# Tuning a nanobody against a cytochrome b5 domain protein

The target is a cytochrome b5 heme-binding domain-containing protein from Chaetothyriales fungi. The site combines a helix bearing aromatic and charged side chains with neighboring loops. All structures and binding effects described here are predicted, not measured.

Target sequence: MSNPTIPRGYHDEPKRGHSRVPIELDKPKDDLITYRELSKCDGTDLSRPVLVAIKGTVFDVTRNAAYGSGGPYHVFAGKDPSRALAISSLKPEDCVPEWHDLEDKHKTILDEWYTYFSQCYNIMGKVAGAKNLDP

Starting nanobody: QVQLVESGGGLVQAGDSLRLSCAASGLTFSKYPMGWFRQAPGREREFVASIYWSGITLYGTDSVKGRFAISRDNAKNTMYLQMNSLKPEDTAVYYCAAGMLIPAAAAVDYWGQGTQVTVSS

Predicted structure:
Amino acid sequence: MSNPTIPRGYHDEPKRGHSRVPIELDKPKDDLITYRELSKCDGTDLSRPVLVAIKGTVFDVTRNAAYGSGGPYHVFAGKDPSRALAISSLKPEDCVPEWHDLEDKHKTILDEWYTYFSQCYNIMGKVAGAKNLDP
Amino acid sequence: QVQLVESGGGLVQAGDSLRLSCAASGLTFSKYPMGWFRQAPGREREFVASIYWSGITLYGTDSVKGRFAISRDNAKNTMYLQMNSLKPEDTAVYYCAAGMLIPAAAAVDYWGQGTQVTVSS
Repeated sequence: MSNPTIPRGYHDEPKRGHSRVPIELDKPKDDLITYRELSKCDGTDLSRPVLVAIKGTVFDVTRNAAYGSGGPYHVFAGKDPSRALAISSLKPEDCVPEWHDLEDKHKTILDEWYTYFSQCYNIMGKVAGAKNLDP
Repeated sequence: QVQLVESGGGLVQAGDSLRLSCAASGLTFSKYPMGWFRQAPGREREFVASIYWSGITLYGTDSVKGRFAISRDNAKNTMYLQMNSLKPEDTAVYYCAAGMLIPAAAAVDYWGQGTQVTVSS
């Protein structure tokens, strides 16, 4: 039996058994990216990056196939799905930016997603006119 | 090389308790959301519980909530599943999982080999 304990996932890079070295990331960019521009970066056009915004911050998730076409997170690509991430939903109708009305438990989960993305993916800018920022 | 090794499974009677362990190596354990899935014969692998970096937990269904408790010990690179008041419908192979940001099997980065739990009536 091949080793099923290390399956290939949709993660943006293979994890080596050493993960003590931080992933090298670019300095965060501060460009303004409209929702229209963001929506084009949904993994359907391979000449574009795949982008996901969380609380209005735009992350480049291109190297993680999970966000690409056919991947389990594709529903988030090209969107700010902060609400869906907070409530652990894959429903397209939950992939919306608004999250401030959620319970504190869900807001904490959203912050964990934000922290994780900040450690794994380059920040490309902010969504222009975002209304879902922290206070 | 990432390895997730489950232990603590076995054959028990309805109403008994078991504690499953998942020892992780080859990854920075504290940086991963961790969880448990289970698979009964002829069924799809189903989400049981997950625990995030901060210790916040999610549970799959009402049938496990209140009976099962997930925890993690980052110093030991080990995750646990305390299973109380076991029922025959809990019979399954239980899999340790790492890296799933949403509780879906397709989103799991790393799987363990599984440990059998059998609950007899």

Numbering runs sequentially along each chain, not by an antibody scheme. In the starting design, our first lead, the binder's CDR2 loop lies along the target helix from Lys105 to Tyr116, while CDR3 reaches a largely hydrophobic patch of target Tyr73, Phe76, Leu90 and Trp113.

## 1. Positions 54 and 102

Arginine replaces Ser54, which hydrogen-bonds to target Glu112, and phenylalanine replaces Ile102, which sits in the hydrophobic patch. Against the current lead, the pair is predicted to make a poorer binder. No reliable pose emerges, so contacts cannot explain the loss, and neither replacement can be blamed alone.

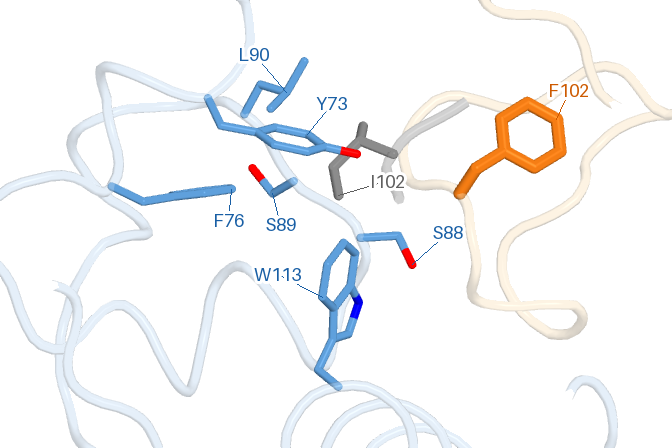
Phenylalanine (orange) in place of Ile102 (gray), with target Tyr73, Phe76, Leu90 and Trp113 in blue. Here and below, any dashes link polar atoms that lie close in one sampled model; only those that persist from model to model count as bonds in the text.

## 2. Positions 101 and 110

This mutant has methionine in place of Leu101, which contacts target Tyr73, Trp113 and Tyr116, and phenylalanine in place of Tyr110, which hydrogen-bonds to the backbone of target Lys15. Computed binding is essentially unchanged, so the lead stays. The binder shifts, Met101 keeps only target Trp113, and Phe110 has no lasting partner. The lost contacts may contribute little.

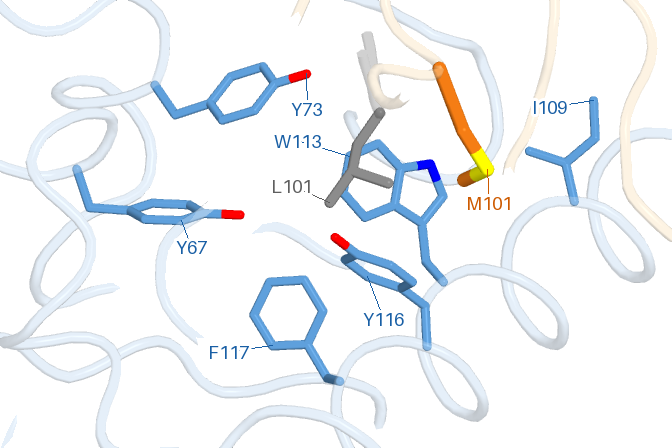
Methionine in place of Leu101, near target Tyr73, Trp113 and Tyr116.

## 3. Positions 52 and 110

Arginine replaces Tyr52, which hydrogen-bonds to target Ser88 and touches Ile109, while tryptophan replaces Tyr110 beside target Lys15. Relative to the current lead, this gives a roughly equivalent predicted binder and is not kept. In an altered pose, Arg52 forms a salt bridge with target Glu112 and Trp110 meets target His11. Hydrogen bonds to target Lys105 and Tyr73 disappear, so gains and losses may cancel.

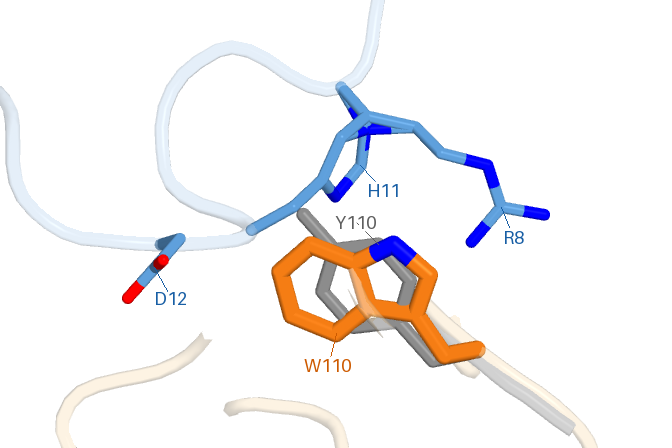
Tryptophan in place of Tyr110, near target Arg8, His11 and Asp12, with the old binder overlaid on the new pose.

## 4. Positions 26 and 106

Aspartate replaces Gly26, a CDR1 residue without a stable contact, and isoleucine replaces Ala106, which grazes target Pro72. The mutant is expected to be about as able to bind, and the lead stands. Asp26 finds no partner, while Ile106 reaches target Tyr10. The binder moves and again loses hydrogen bonds to target Lys105 and Tyr73, perhaps offsetting the added packing.

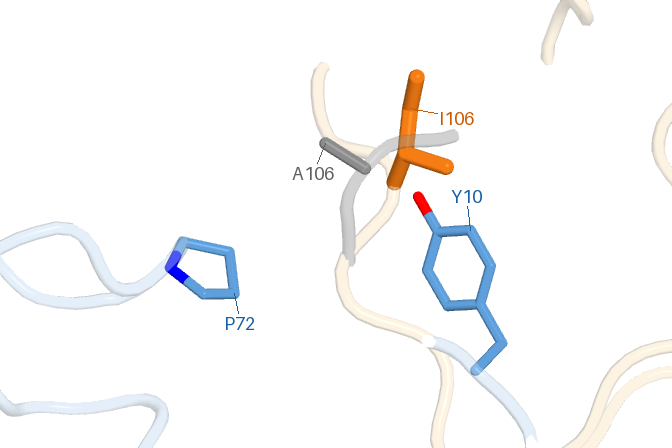
Isoleucine in place of Ala106, with target Tyr10 and Pro72.

## 5. Positions 53 and 54

In CDR2, methionine replaces Trp53, which rests on target Glu112 and Tyr116, and arginine replaces Ser54, the hydrogen-bond partner of that glutamate. Predicted binding comes out stronger, and this mutant becomes the current lead.

The pose adjusts so that both new residues touch target Glu112 and bond to it through their backbones, while Arg54 forms a salt bridge with target Asp111. A positive charge plausibly suits this acidic stretch. Yet Arg54 also appears in the first mutant, so its value may depend on the accompanying replacement.

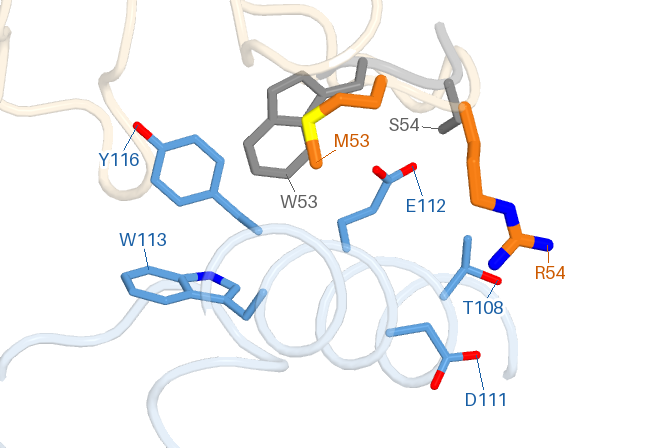
Methionine in place of Trp53 and arginine in place of Ser54, near target Asp111, Glu112 and Tyr116.

## 6. Positions 26 and 101

Aspartate again replaces the unengaged Gly26, and tyrosine replaces Leu101, which lies against target Trp113 and Tyr116. The models suggest this binder may well bind less avidly, and it is dropped. Its pose is uncertain. Since Asp26 seems tolerated in the fourth mutant, crowding by the tyrosine ring is the likelier, though unproven, cause.

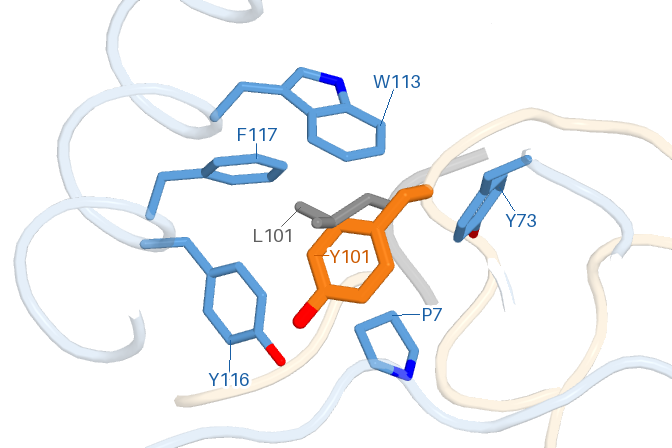
Tyrosine in place of Leu101, near target Tyr73, Trp113 and Tyr116.

## 7. Positions 33 and 57

Methionine replaces Pro33, which touches target Tyr116, and tryptophan replaces Thr57, which skims target Lys105. Against the current lead, these are predicted to leave a far poorer binder, so neither is kept. There is no dependable pose to inspect. Losing proline's rigidity could unsettle CDR1, or the tryptophan could be too bulky.

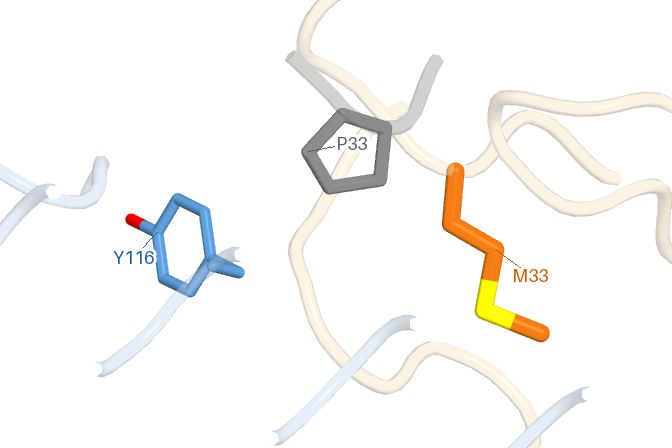
Methionine in place of Pro33, beside target Tyr116.

## 8. Positions 31 and 54

Alanine replaces Lys31, which contacts target Gln119, and leucine replaces Arg54, the salt-bridge partner of target Asp111. Computed binding weakens greatly, and the lead is unchanged. The complex cannot be placed with confidence, but both replacements remove positive charge, which might cost attraction to the helix's acidic residues.

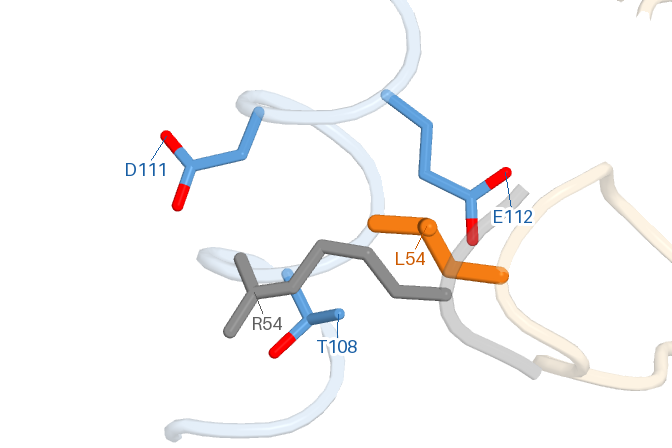
Leucine in place of Arg54, near target Thr108, Asp111 and Glu112.

## 9. Positions 32 and 102

Arginine replaces Tyr32, which lightly touches target Arg20 and Tyr116, and leucine replaces Ile102 in the hydrophobic patch. Relative to the current lead, this makes a poorer predicted binder and is set aside. Arg32 pairs with target Asp12, and Leu102 contacts target Tyr73, Phe76 and Trp113 but not Ser88 or Leu90. As the pose changes, binder Leu101 loses its hold on target Tyr73, Trp113 and Tyr116. The salt bridge apparently does not repay those losses.

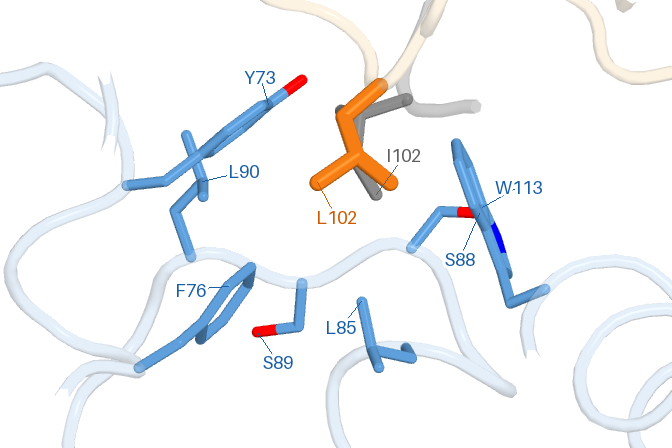
Leucine in place of Ile102, among target Tyr73, Phe76, Leu90 and Trp113.

## 10. Positions 31 and 101

Arginine replaces Lys31 beside target Gln119. Isoleucine replaces Leu101, which touches target Trp113 and Tyr116 and bonds through its backbone to target Tyr73. The mutant is expected to be better able to bind and becomes the current lead.

Arg31 still meets target Gln119, while Ile101 only brushes target Trp113. In the resettled complex, binder Tyr52 gains contact with that tryptophan as binder Ile102 loses it, and binder Ala107 reaches target Pro72. The local contacts do not explain the gain, which may come from the changed seating.

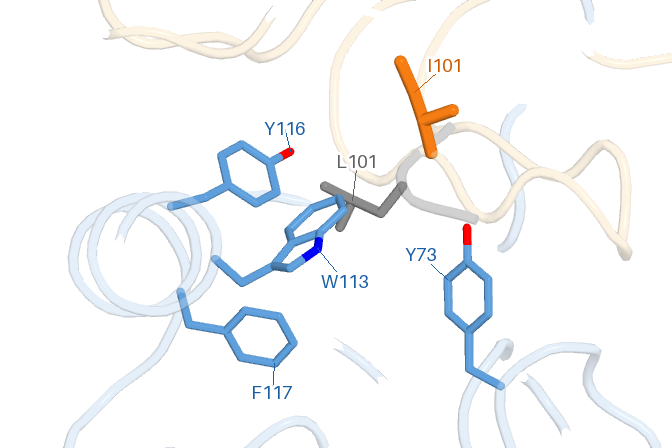
Isoleucine in place of Leu101, near target Tyr73, Trp113 and Tyr116.

## 11. Positions 58, 102 and 107

Asparagine replaces Leu58, which grazes target Ser88; phenylalanine replaces Ile102, now on target Phe76 and Leu90; and glycine replaces Ala107, which touches target Pro72 and Tyr73. Modelled binding comes out stronger, and all three are carried forward.

With another shift in pose, Phe102 spans target Phe76, Leu85, Ser88, Ser89, Leu90 and Trp113. The backbones of binder Gly107 and Thr57 bond to target Tyr73 and Lys105, respectively, while Asn58 stays peripheral. The ring probably fills the patch more fully, and glycine may let the loop approach closely. Phe102 is also in the first mutant, however, so context seems to matter.

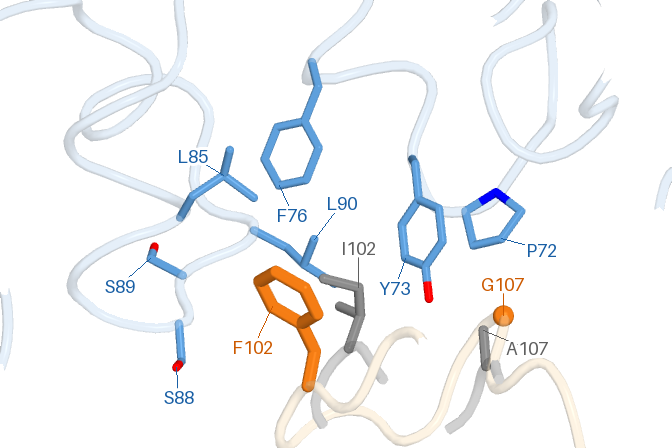
Phenylalanine in place of Ile102 and glycine in place of Ala107, with target Pro72, Tyr73, Phe76 and Leu90.

## 12. Positions 31 and 110

Lysine returns in place of Arg31, which contacts target Gln119, and asparagine replaces Tyr110, now just brushing target Ser19. By prediction, this binder may well bind more avidly, and it becomes the current lead. Lys31 keeps the same contacts, and Asn110 merely skims target Gly17 and His18. Binder Val2 now settles on target Gly17 and Ser19, and binder Tyr32 hydrogen-bonds to that serine. A smaller residue at 110 may let this target loop come closer.

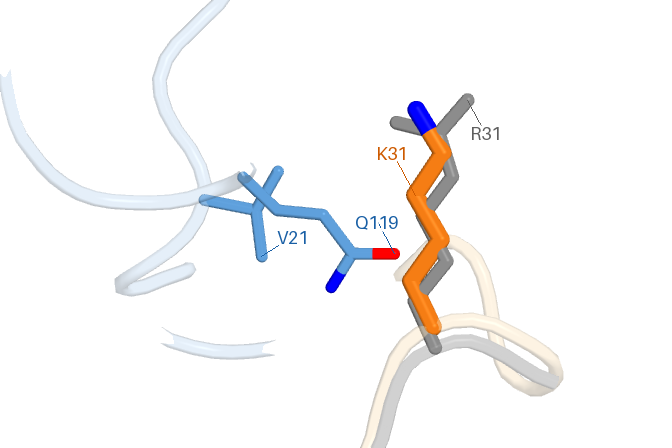
Lysine in place of Arg31, with target Val21 and Gln119.

## 13. Positions 26 and 32

Tyrosine replaces the unengaged Gly26. Histidine replaces Tyr32, which hydrogen-bonds to target Ser19 and the backbone of Arg20 and Val21, and also touches target Tyr116. Against the current lead, the pair is predicted to make a poorer binder and is discarded. Tyr26 hardly reaches target His18 and Ser19, while His32 retains only target Tyr116. Histidine is probably too short to reproduce the bonds of tyrosine's hydroxyl.

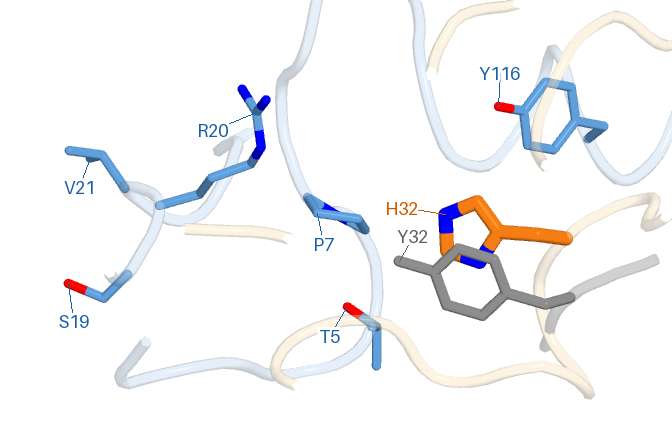
Histidine in place of Tyr32, near target Ser19, Arg20, Val21 and Tyr116.

## 14. Positions 52 and 102

Histidine replaces Tyr52, which lies on target Ile109, Glu112 and Trp113, and serine replaces Phe102 in the hydrophobic patch. Computed binding weakens sharply, so the lead stays. No trustworthy pose is available, but shrinking two well-packed aromatics to more polar residues likely removes much buried surface.

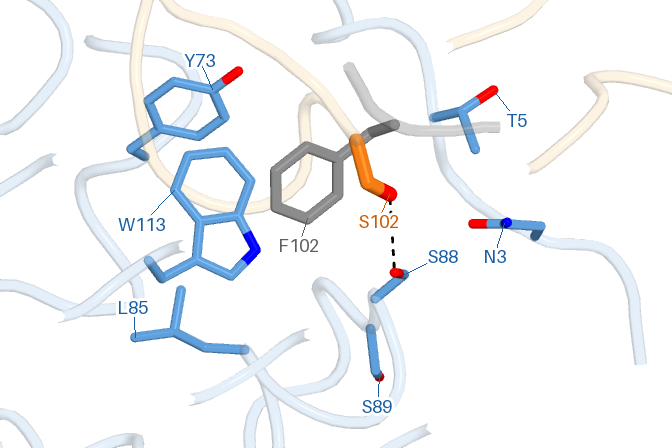
Serine in place of Phe102, near target Tyr73, Leu85, Ser88 and Trp113.

## 15. Positions 58, 102 and 110

Methionine replaces Asn58, which grazes target Ser88 and Lys105; leucine replaces Phe102 in the patch; and glutamate replaces Asn110, at the edge of target Gly17 and His18. Relative to the current lead, this makes a far poorer predicted binder and is not kept.

Met58 meets target Ser88 and Ile109, and Glu110 forms a salt bridge with target Arg20. However, Leu102 misses target Leu85 and Ser89, binder Val2 leaves target Gly17 and Ser19, and binder Tyr32 loses its bond to that serine. An underfilled patch and a disturbed loop may both contribute.

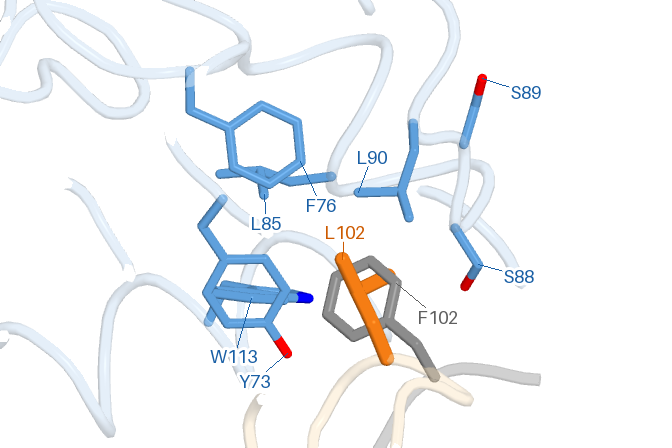
Leucine in place of Phe102, among target Phe76, Leu85, Ser89 and Trp113.

## What this target wants

The best design is the twelfth mutant, predicted to bind far better than the start. It carries Met53, Arg54, Asn58, Ile101, Phe102, Gly107 and Asn110.

Final sequence: QVQLVESGGGLVQAGDSLRLSCAASGLTFSKYPMGWFRQAPGREREFVASIYMRGITNYGTDSVKGRFAISRDNAKNTMYLQMNSLKPEDTAVYYCAAGMIFPAAAGVDNWGQGTQVTVSS

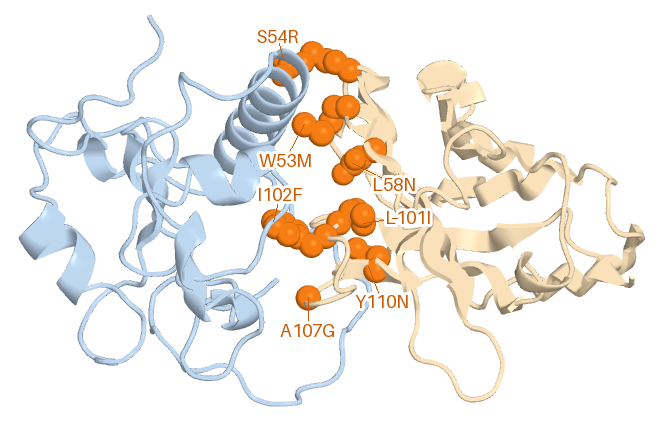
The final complex, with the target pale blue, the binder pale orange and side chains that differ from the start as orange spheres.

The predictions favor a large hydrophobic ring at binder position 102, filling the patch around target Phe76, Leu90 and Trp113. Nearby, binder Met100 and Gly107 offer backbone hydrogen bonds to target Tyr73, and position 101 seems to suit an aliphatic side chain. Along the helix, the favored binder packs with Pro33, Tyr52, Met53 and Ile56, and places positive Arg54 beside target Asp111 and Glu112. At the target loop from Gly17 to Val21, it uses Tyr32 for hydrogen bonds, Val2 for packing and Asp109 for a salt bridge, with a small neutral residue at 110.

The predictions disfavor mutants that shrink 102, replace Tyr32, put tyrosine at 101, remove the positive charges at 31 and 54 together, or combine loss of Pro33 with bulk at 57. Because the replacements come in groups, these preferences are inferences, and a new salt bridge alone is no assurance of stronger predicted binding.